# Side-chain preferences at an antibody interface with an Actinomycetes ATPase

The binder, an antibody Fv, covers a surface of an Actinomycetes ATPase made up of a partly charged helix, the glycine-rich loop that follows it and several largely hydrophobic strands. The target sequence may represent a single domain. Every structure and binding outcome described here is computed rather than measured.

Target sequence: MAHIAVIGERARVEGWALGGALAVPADDPDEVRAAWHALDDDVSVVVLTPAAARCLEEERERHPDAVLIVVTPP

Starting design: VH: QVQLVQSGAEVKKPGSSVKVSCKASGYTLDESGVNWVRQAPGQGLEYLGIILVWWDITNYNEKFKGRVTITADKSTSTAYMELSSLRSEDTAVYYCARVREYSEDPEALPEVWGQGTMVTVSS VL: DVVMTQSPLSLPVTLGQPASISCRSSQSVELLNGFEVLYWFQQRPGQSPRRLIYQASNRASGVPDRFSGSGSGTDFTLKISRVEAEDVGVYYCMQVVRGPQTFGQGTKLEIK

Computed backbone of the complex, before any changes:
Amino acid sequence: MAHIAVIGERARVEGWALGGALAVPADDPDEVRAAWHALDDDVSVVVLTPAAARCLEEERERHPDAVLIVVTPP
Amino acid sequence: QVQLVQSGAEVKKPGSSVKVSCKASGYTLDESGVNWVRQAPGQGLEYLGIILVWWDITNYNEKFKGRVTITADKSTSTAYMELSSLRSEDTAVYYCARVREYSEDPEALPEVWGQGTMVTVSS
Amino acid sequence: DVVMTQSPLSLPVTLGQPASISCRSSQSVELLNGFEVLYWFQQRPGQSPRRLIYQASNRASGVPDRFSGSGSGTDFTLKISRVEAEDVGVYYCMQVVRGPQTFGQGTKLEIK
């Protein structure tokens, strides 16, 4: 099953919770990494805010080929 | 004011296809995700899928994969949902809904639903 | 698919009295980091749905404080402390933790 997750600052991601994507608020680097590692294996697309993307540089480079990662505009 | 305006009601025969449009006004569609949800008469809500317009990424409920196609035309700020091989159980009101914030702005655009499009599938 | 089961399916309530709606999921709607990812929607007669509660207990913008959500794991509750006439409609819970996103059957709230 394919699923979309959104990770980023609470103010930016809480509006995503309309049923189309899993919004995971994370306001600091440790929360961002925890959110990334907590994602279910059926997540196929991860949307990151720019701040979240900066916290996950290594994870983004080494992610499984089955997971598409995109970053929101600033 | 931000709005999503859907195309009008349709009556279709089994085996045909329907394409419902969802036009954004008051903002540009290309920076948002558009969900599609349906509701059969007297029944609950059922999720169909989403398009992330900026990246042209779609994700569908597996129940409808192969029959549903969600697209967007950025130049007209319009998303589309097409359902093929229609059956009588596809009779429903189809809704589009916006899901994403564009920025950190506290005045960021609110959650918006289209008014719904009744699709009736009958012989 | 995760099955979301609501109770009751029909809820007649006297104006000014409290109302409570239960939602149970067939699997936990908790992420590994402990977030409860459950939503409540309201659909008034003849209108499109709208979000009331996100992440089990947070009210969406513009939702009156008489609405509250609670629960964890597989058991969740929506409460209306004092039902008003404009609260008539159908209420849905929804999970997004596992694809596809799934809704409860709906609870029809009516004034008796």

Numbering is sequential along each chain. Binder residues are marked VH or VL, and unmarked residues belong to the target. Each candidate is built on and compared with the working design, the best so far, and its changes are kept only where stated.

## The strands and the glycine loop

Scoring VH leucine 52 to glutamate with VH tyrosine 102 to valine suggests far poorer binding. In the working design, VH Leu52 (CDR-H2) rests against Ile4 and Trp16, while VH Tyr102 (CDR-H3) only grazes Arg12. The candidate cannot be placed reliably on the target. Burying a carboxylate among hydrophobic groups is a plausible cost, although the two changes are not separated.

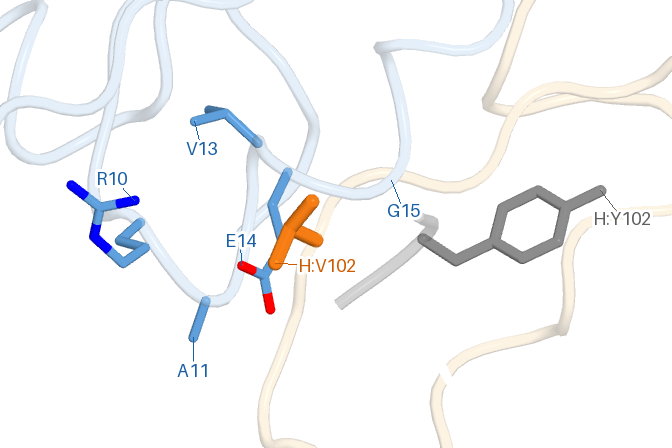
VH tyrosine 102 to valine is overlaid on the earlier pose, with the old side chain gray, the new one orange and target residues, including Arg10, Ala11 and Glu14, blue. In every panel, a dashed line is a polar contact in that particular model; the discussion ignores those that don't recur across predictions.

Changing VL valine 96 to threonine and VL glycine 99 to tyrosine, both in CDR-L3, is predicted to preserve affinity. The threonine still meets Gly19 but gives up Leu22 and a backbone hydrogen bond to His3. The tyrosine lies against His3 and bonds to the Ile4 backbone. The pose shifts and VL Val37 also leaves Leu22, so gains and losses appear to cancel.

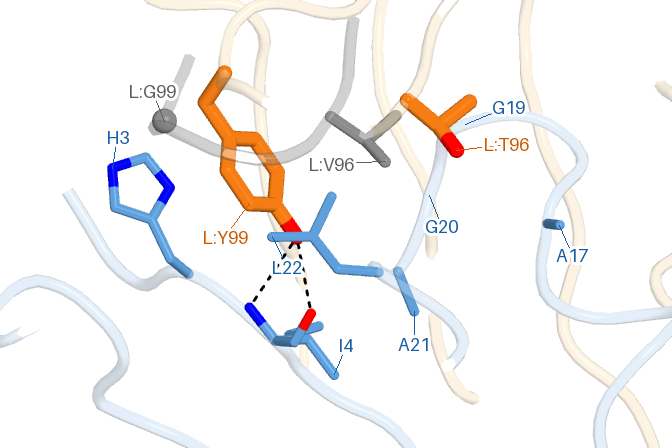
VL valine 96 to threonine and VL glycine 99 to tyrosine are shown with target His3, Ile4, Gly19 and Leu22.

For VH isoleucine 57 to valine with VL valine 96 to histidine, the computed effect is neutral. The shorter CDR-H2 side chain keeps Val45 but no longer reaches Leu68. The histidine lines the stretch from Gly19 to Leu22 and hydrogen-bonds to the Gly19 backbone, while the His3 bond disappears. VH Tyr102 also gains Thr49, and the new contacts may offset the lost ones.

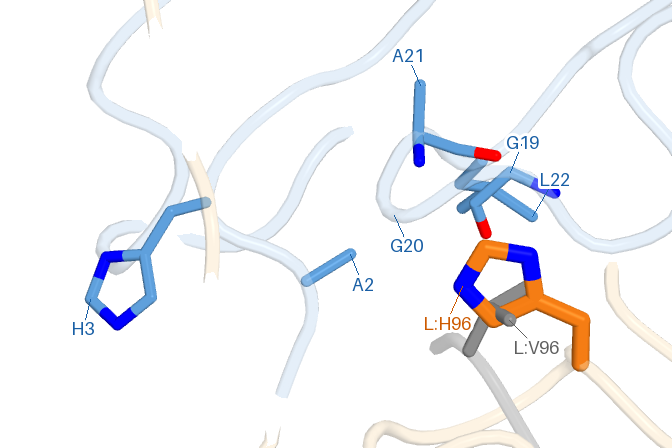
VL valine 96 to histidine is shown with target His3 and Gly19 through Leu22.

Scoring VL tyrosine 39 to methionine, in CDR-L1, suggests unchanged binding. The flexible methionine retains Ala17 and adds Leu18, but VH Glu111 loses Leu18, so packing seems merely redistributed.

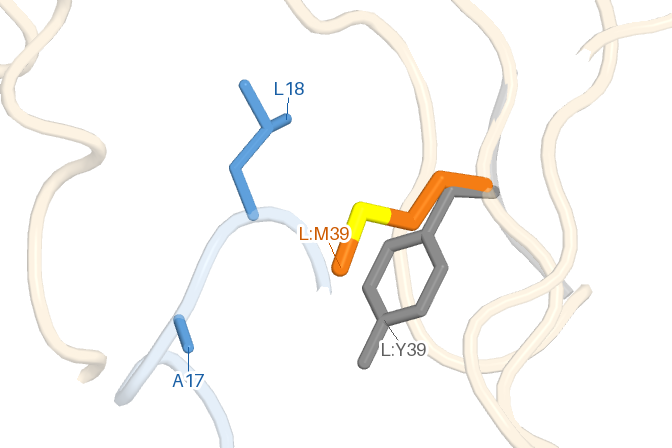
VL tyrosine 39 to methionine appears beside target Ala17 and Leu18, with the old binder overlaid on the new pose.

Compared with the working design, VL phenylalanine 35 to leucine with VL glutamine 101 to tyrosine is predicted to reduce affinity. VL Phe35 (CDR-L1) covers Val24, and VL Gln101 (CDR-L3) sits against Gly19 and hydrogen-bonds to its backbone. No dependable pose emerges for the candidate. A ring may be too bulky beside the glycine loop, or leucine may cover Val24 less well.

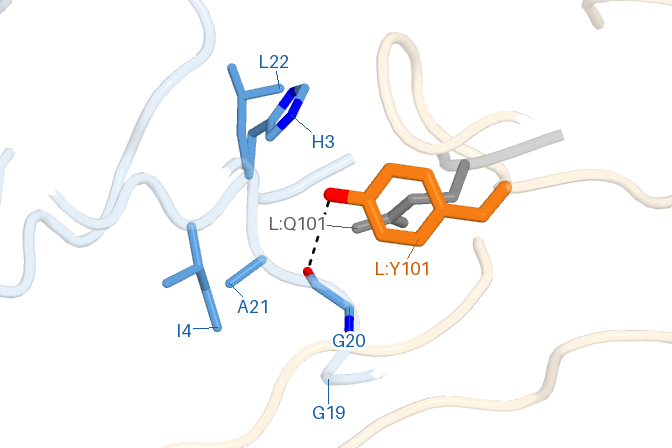
VL glutamine 101 to tyrosine is shown with target Gly19, Gly20 and Ala21.

VL leucine 32 to methionine, in CDR-L1, has essentially no predicted effect on binding. Both side chains touch Ala38, which apparently accepts either hydrophobic partner. Elsewhere, VH Trp113 loses Leu18 at no evident cost.

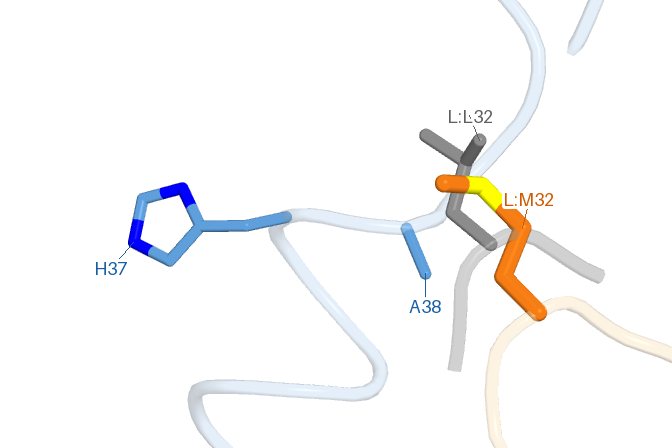
VL leucine 32 to methionine is shown with target His37 and Ala38.

## Around Trp16 and the hydrophobic patch

Scoring VH valine 99 to asparagine, in CDR-H3, suggests better binding, and the change enters the working design. Valine contacts Trp16 and Leu18, whereas asparagine lies against Gly15 and Trp16. The VH Tyr102 backbone also gains a hydrogen bond to Arg12. Since the asparagine shows no hydrogen bond of its own to the target, the benefit may come from how CDR-H3 settles along the helix.

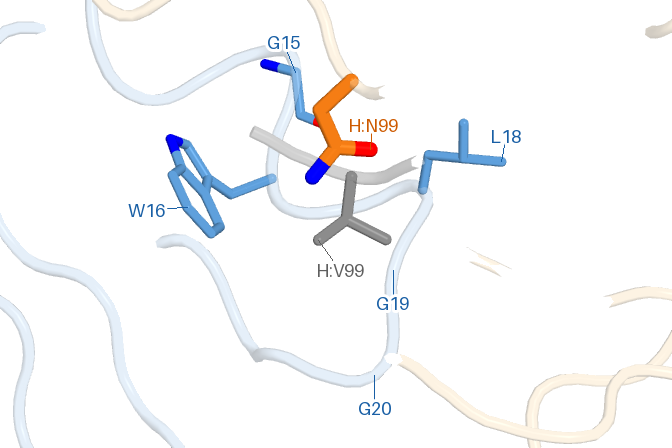
VH valine 99 to asparagine is shown with target Gly15, Trp16 and Leu18.

Changing VL tyrosine 39 to histidine is expected to preserve affinity. The smaller ring stays against Ala17 and adds a hydrogen bond to its backbone, perhaps only repaying the cost of shedding water. Tyrosine, methionine and histidine all maintain the Ala17 contact, which points to a tolerant position.

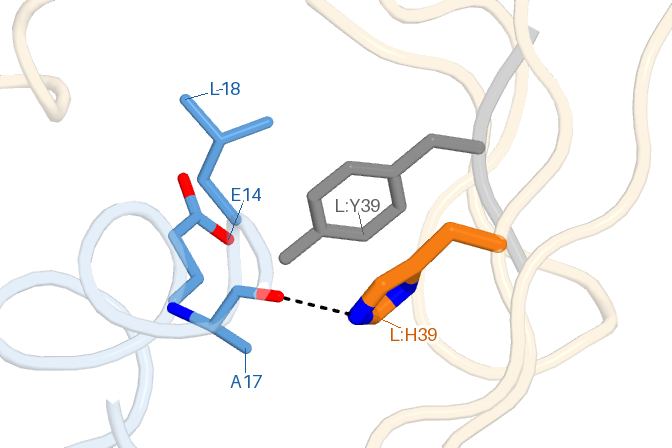
VL tyrosine 39 to histidine is shown with target Glu14, Ala17 and Leu18.

For VH glycine 33 to methionine with VH isoleucine 57 to methionine, the prediction is strongly unfavorable. VH Gly33 (CDR-H1) lies just within reach of Trp16, and VH Ile57 covers Val45 and Leu68. The candidate's pose is too uncertain to interpret. A long side chain replacing glycine could crowd Trp16, but the loss of branched isoleucine may also contribute.

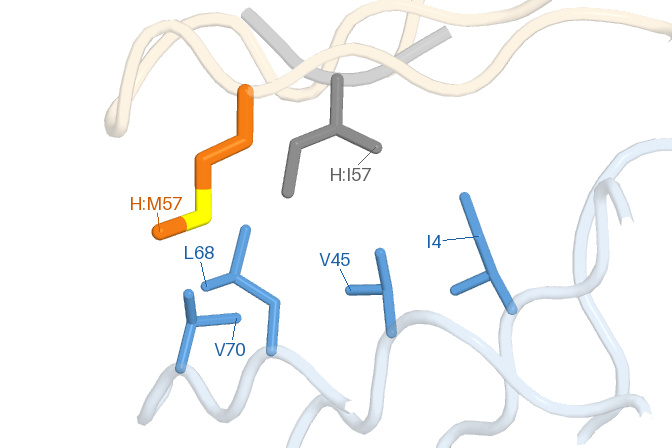
VH isoleucine 57 to methionine is shown with target Ile4, Val45, Leu68 and Val70.

Scoring VH tryptophan 55 to valine with VH serine 103 to tryptophan suggests poorer binding. In the working design, VH Trp55 (CDR-H2) spans Val47, Val70, Val71 and Thr72, while VH Ser103 (CDR-H3) brushes Ala11 and Arg12. The candidate has no trustworthy placement. Valine probably cannot cover so broad a patch, and the new indole may crowd the helix, but neither change is tested alone.

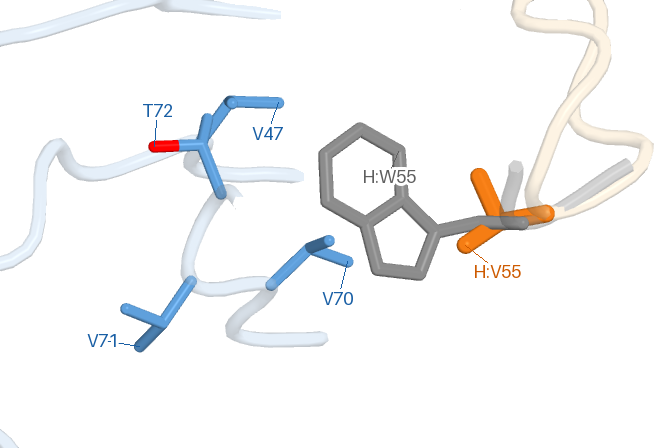
VH tryptophan 55 to valine is shown with target Val47, Val70, Val71 and Thr72.

## The charged helix and the C-terminal edge

Compared with the working design, VL asparagine 58 to tyrosine, in CDR-L2, is predicted to enhance affinity, and it is kept. Asparagine scarcely reaches Arg10, whereas tyrosine both lies against it and hydrogen-bonds to it. A ring bearing a hydroxyl plausibly suits arginine's long chain and polar tip. Elsewhere, VL Arg51 gains a salt bridge with Glu14 and a bond to the Ala17 backbone, and VL Asn33 meets Ala38, although VL Tyr54 loses its bond to Glu14.

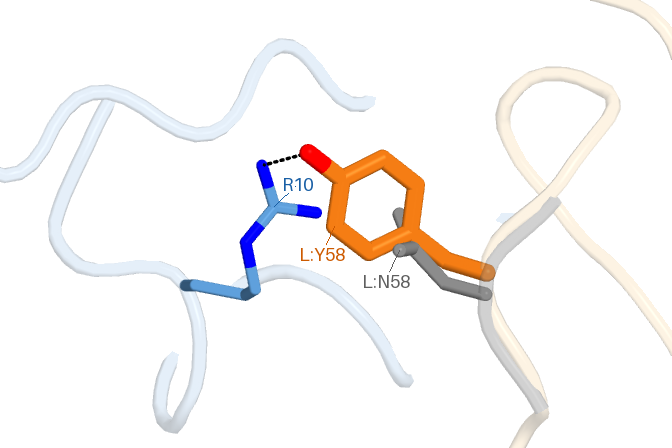
VL asparagine 58 to tyrosine appears beside target Arg10, with the old binder overlaid on the new pose.

For VH glutamate 31 to aspartate, in CDR-H1, the modelled effect is neutral. Glutamate rests on Pro73, while the shorter aspartate keeps the charge but only skims Pro73 and Trp16. This contact seems to contribute little.

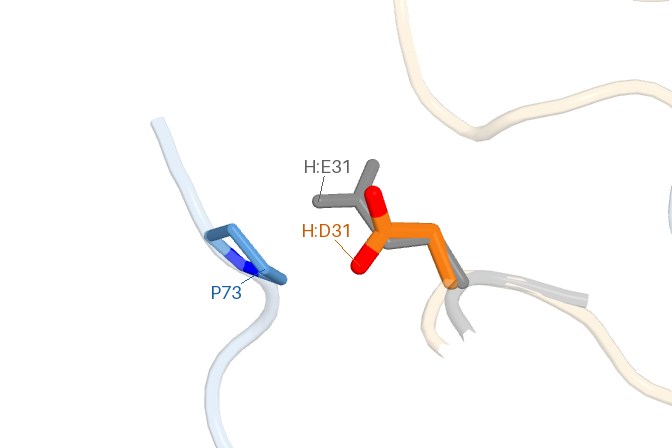
VH glutamate 31 to aspartate is shown with target Pro73.

Scoring VL tyrosine 54 to methionine, a framework change, suggests poorer binding. The tyrosine hydrogen-bonds to Arg10 and lies across Glu14 and Ala17. Methionine, lacking ring and hydroxyl, retains only Glu14. VL Arg51 loses its salt bridge and hydrogen bond with Glu14, and VL Phe35 leaves Val24. New packing of VH Trp113 against Leu18 and VL Gln101 against Gly19 apparently cannot compensate.

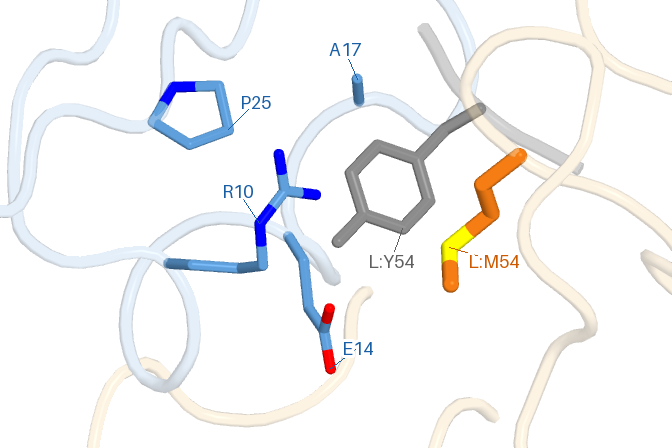
VL tyrosine 54 to methionine is shown with target Arg10, Glu14, Ala17 and Pro25.

Changing VH glutamate 104 to methionine, in CDR-H3, is predicted to reduce affinity. Methionine keeps the Ala11 contact and adds Arg12, so local packing does not explain the result. Removing a negative charge near Arg12 may matter, as may the loss of VL Arg51's salt bridge with Glu14 and its bond to the Ala17 backbone.

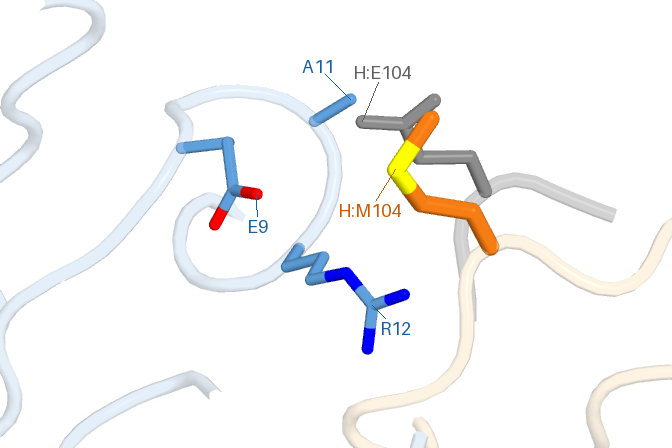
VH glutamate 104 to methionine is shown with target Glu9, Ala11 and Arg12.

For VH tyrosine 102 to aspartate with VL glutamine 101 to aspartate, the prediction is favorable, and both are carried forward. VH Tyr102 contacts Trp16 and Thr72, whereas its replacement lies against Arg12, where the charge may help although no salt bridge appears. VL Asp101 bonds to the backbone of Gly20 instead of Gly19. VH Tyr47 and VH Ser103 gain bonds to the Gly19 and Ala11 backbones, respectively, while VH Asn35 loses its Gly20 bond and VL Asn33 leaves Ala38. Neither aspartate can be credited alone.

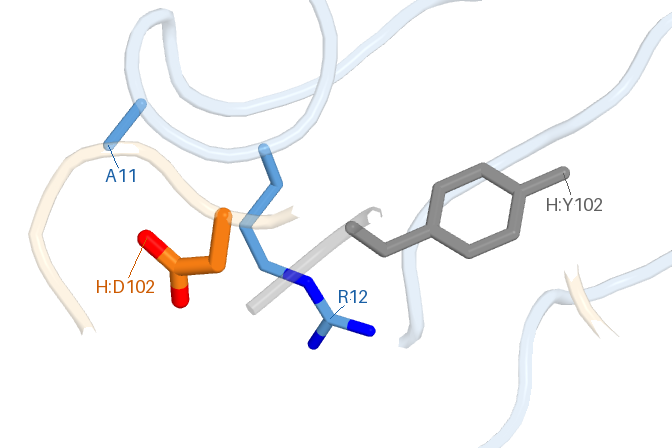
VH tyrosine 102 to aspartate appears beside target Ala11 and Arg12, with the old binder overlaid on the new pose.

Scoring VL tyrosine 58 to arginine suggests poorer binding. The packing and hydrogen bond with Arg10 give way to two neighboring positive charges, which probably repel. VL Tyr54 switches its bond from Arg10 to Glu14, and the VL Arg51 salt bridge disappears. A new bond from VH Ser103 to Glu14 and renewed contact between VL Asn33 and Ala38 seem insufficient to compensate.

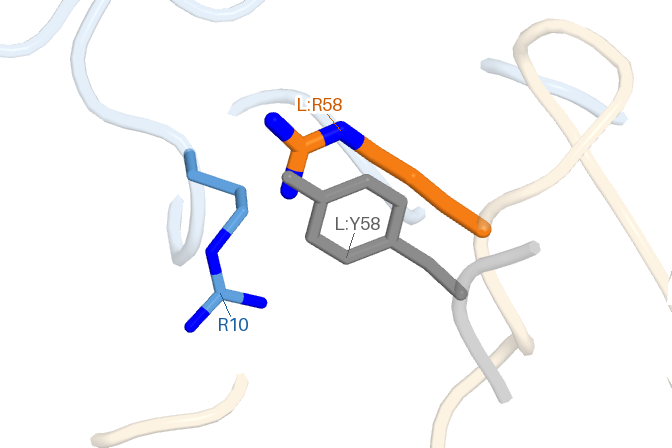
VL tyrosine 58 to arginine is shown with target Arg10.

## The interface as a whole

The best design combines VH valine 99 to asparagine, VH tyrosine 102 to aspartate, VL asparagine 58 to tyrosine and VL glutamine 101 to aspartate. Its interface is modelled with confidence, and it is predicted to bind far better than the starting design.

Final design: VH: QVQLVQSGAEVKKPGSSVKVSCKASGYTLDESGVNWVRQAPGQGLEYLGIILVWWDITNYNEKFKGRVTITADKSTSTAYMELSSLRSEDTAVYYCARNREDSEDPEALPEVWGQGTMVTVSS VL: DVVMTQSPLSLPVTLGQPASISCRSSQSVELLNGFEVLYWFQQRPGQSPRRLIYQASYRASGVPDRFSGSGSGTDFTLKISRVEAEDVGVYYCMQVVRGPDTFGQGTKLEIK

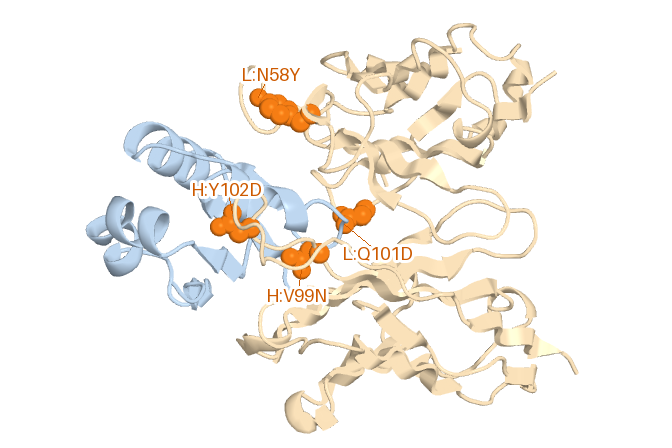
The whole complex is shown with the target pale blue, the binder pale orange and the side chains that differ from the start as orange spheres.

On the strands, the predictions favor hydrophobic cover from VH Leu52, VH Trp55 and a branched residue at VH 57, though this evidence comes from paired changes. At the glycine loop, they favor hydrogen bonds to the target backbone from VH Tyr47 and a compact polar residue at VL 101. Along the helix, they favor tyrosines at VL 54 and VL 58 facing Arg10, asparagine at VH 99 beside Trp16, and acidic residues at VH 104 and possibly VH 102. The salt bridge between VL Arg51 and Glu14 also appears worth preserving, since its loss repeatedly accompanies weaker predicted binding.

VL 32, VL 39 and VH 31 tolerate the substitutions examined. The predictions disfavor a positive charge at VL 58 and methionine at VL 54 or VH 104. More tentatively, they argue against a charge at VH 52, a small residue at VH 55, and added bulk at VH 33, VH 103 or VL 101.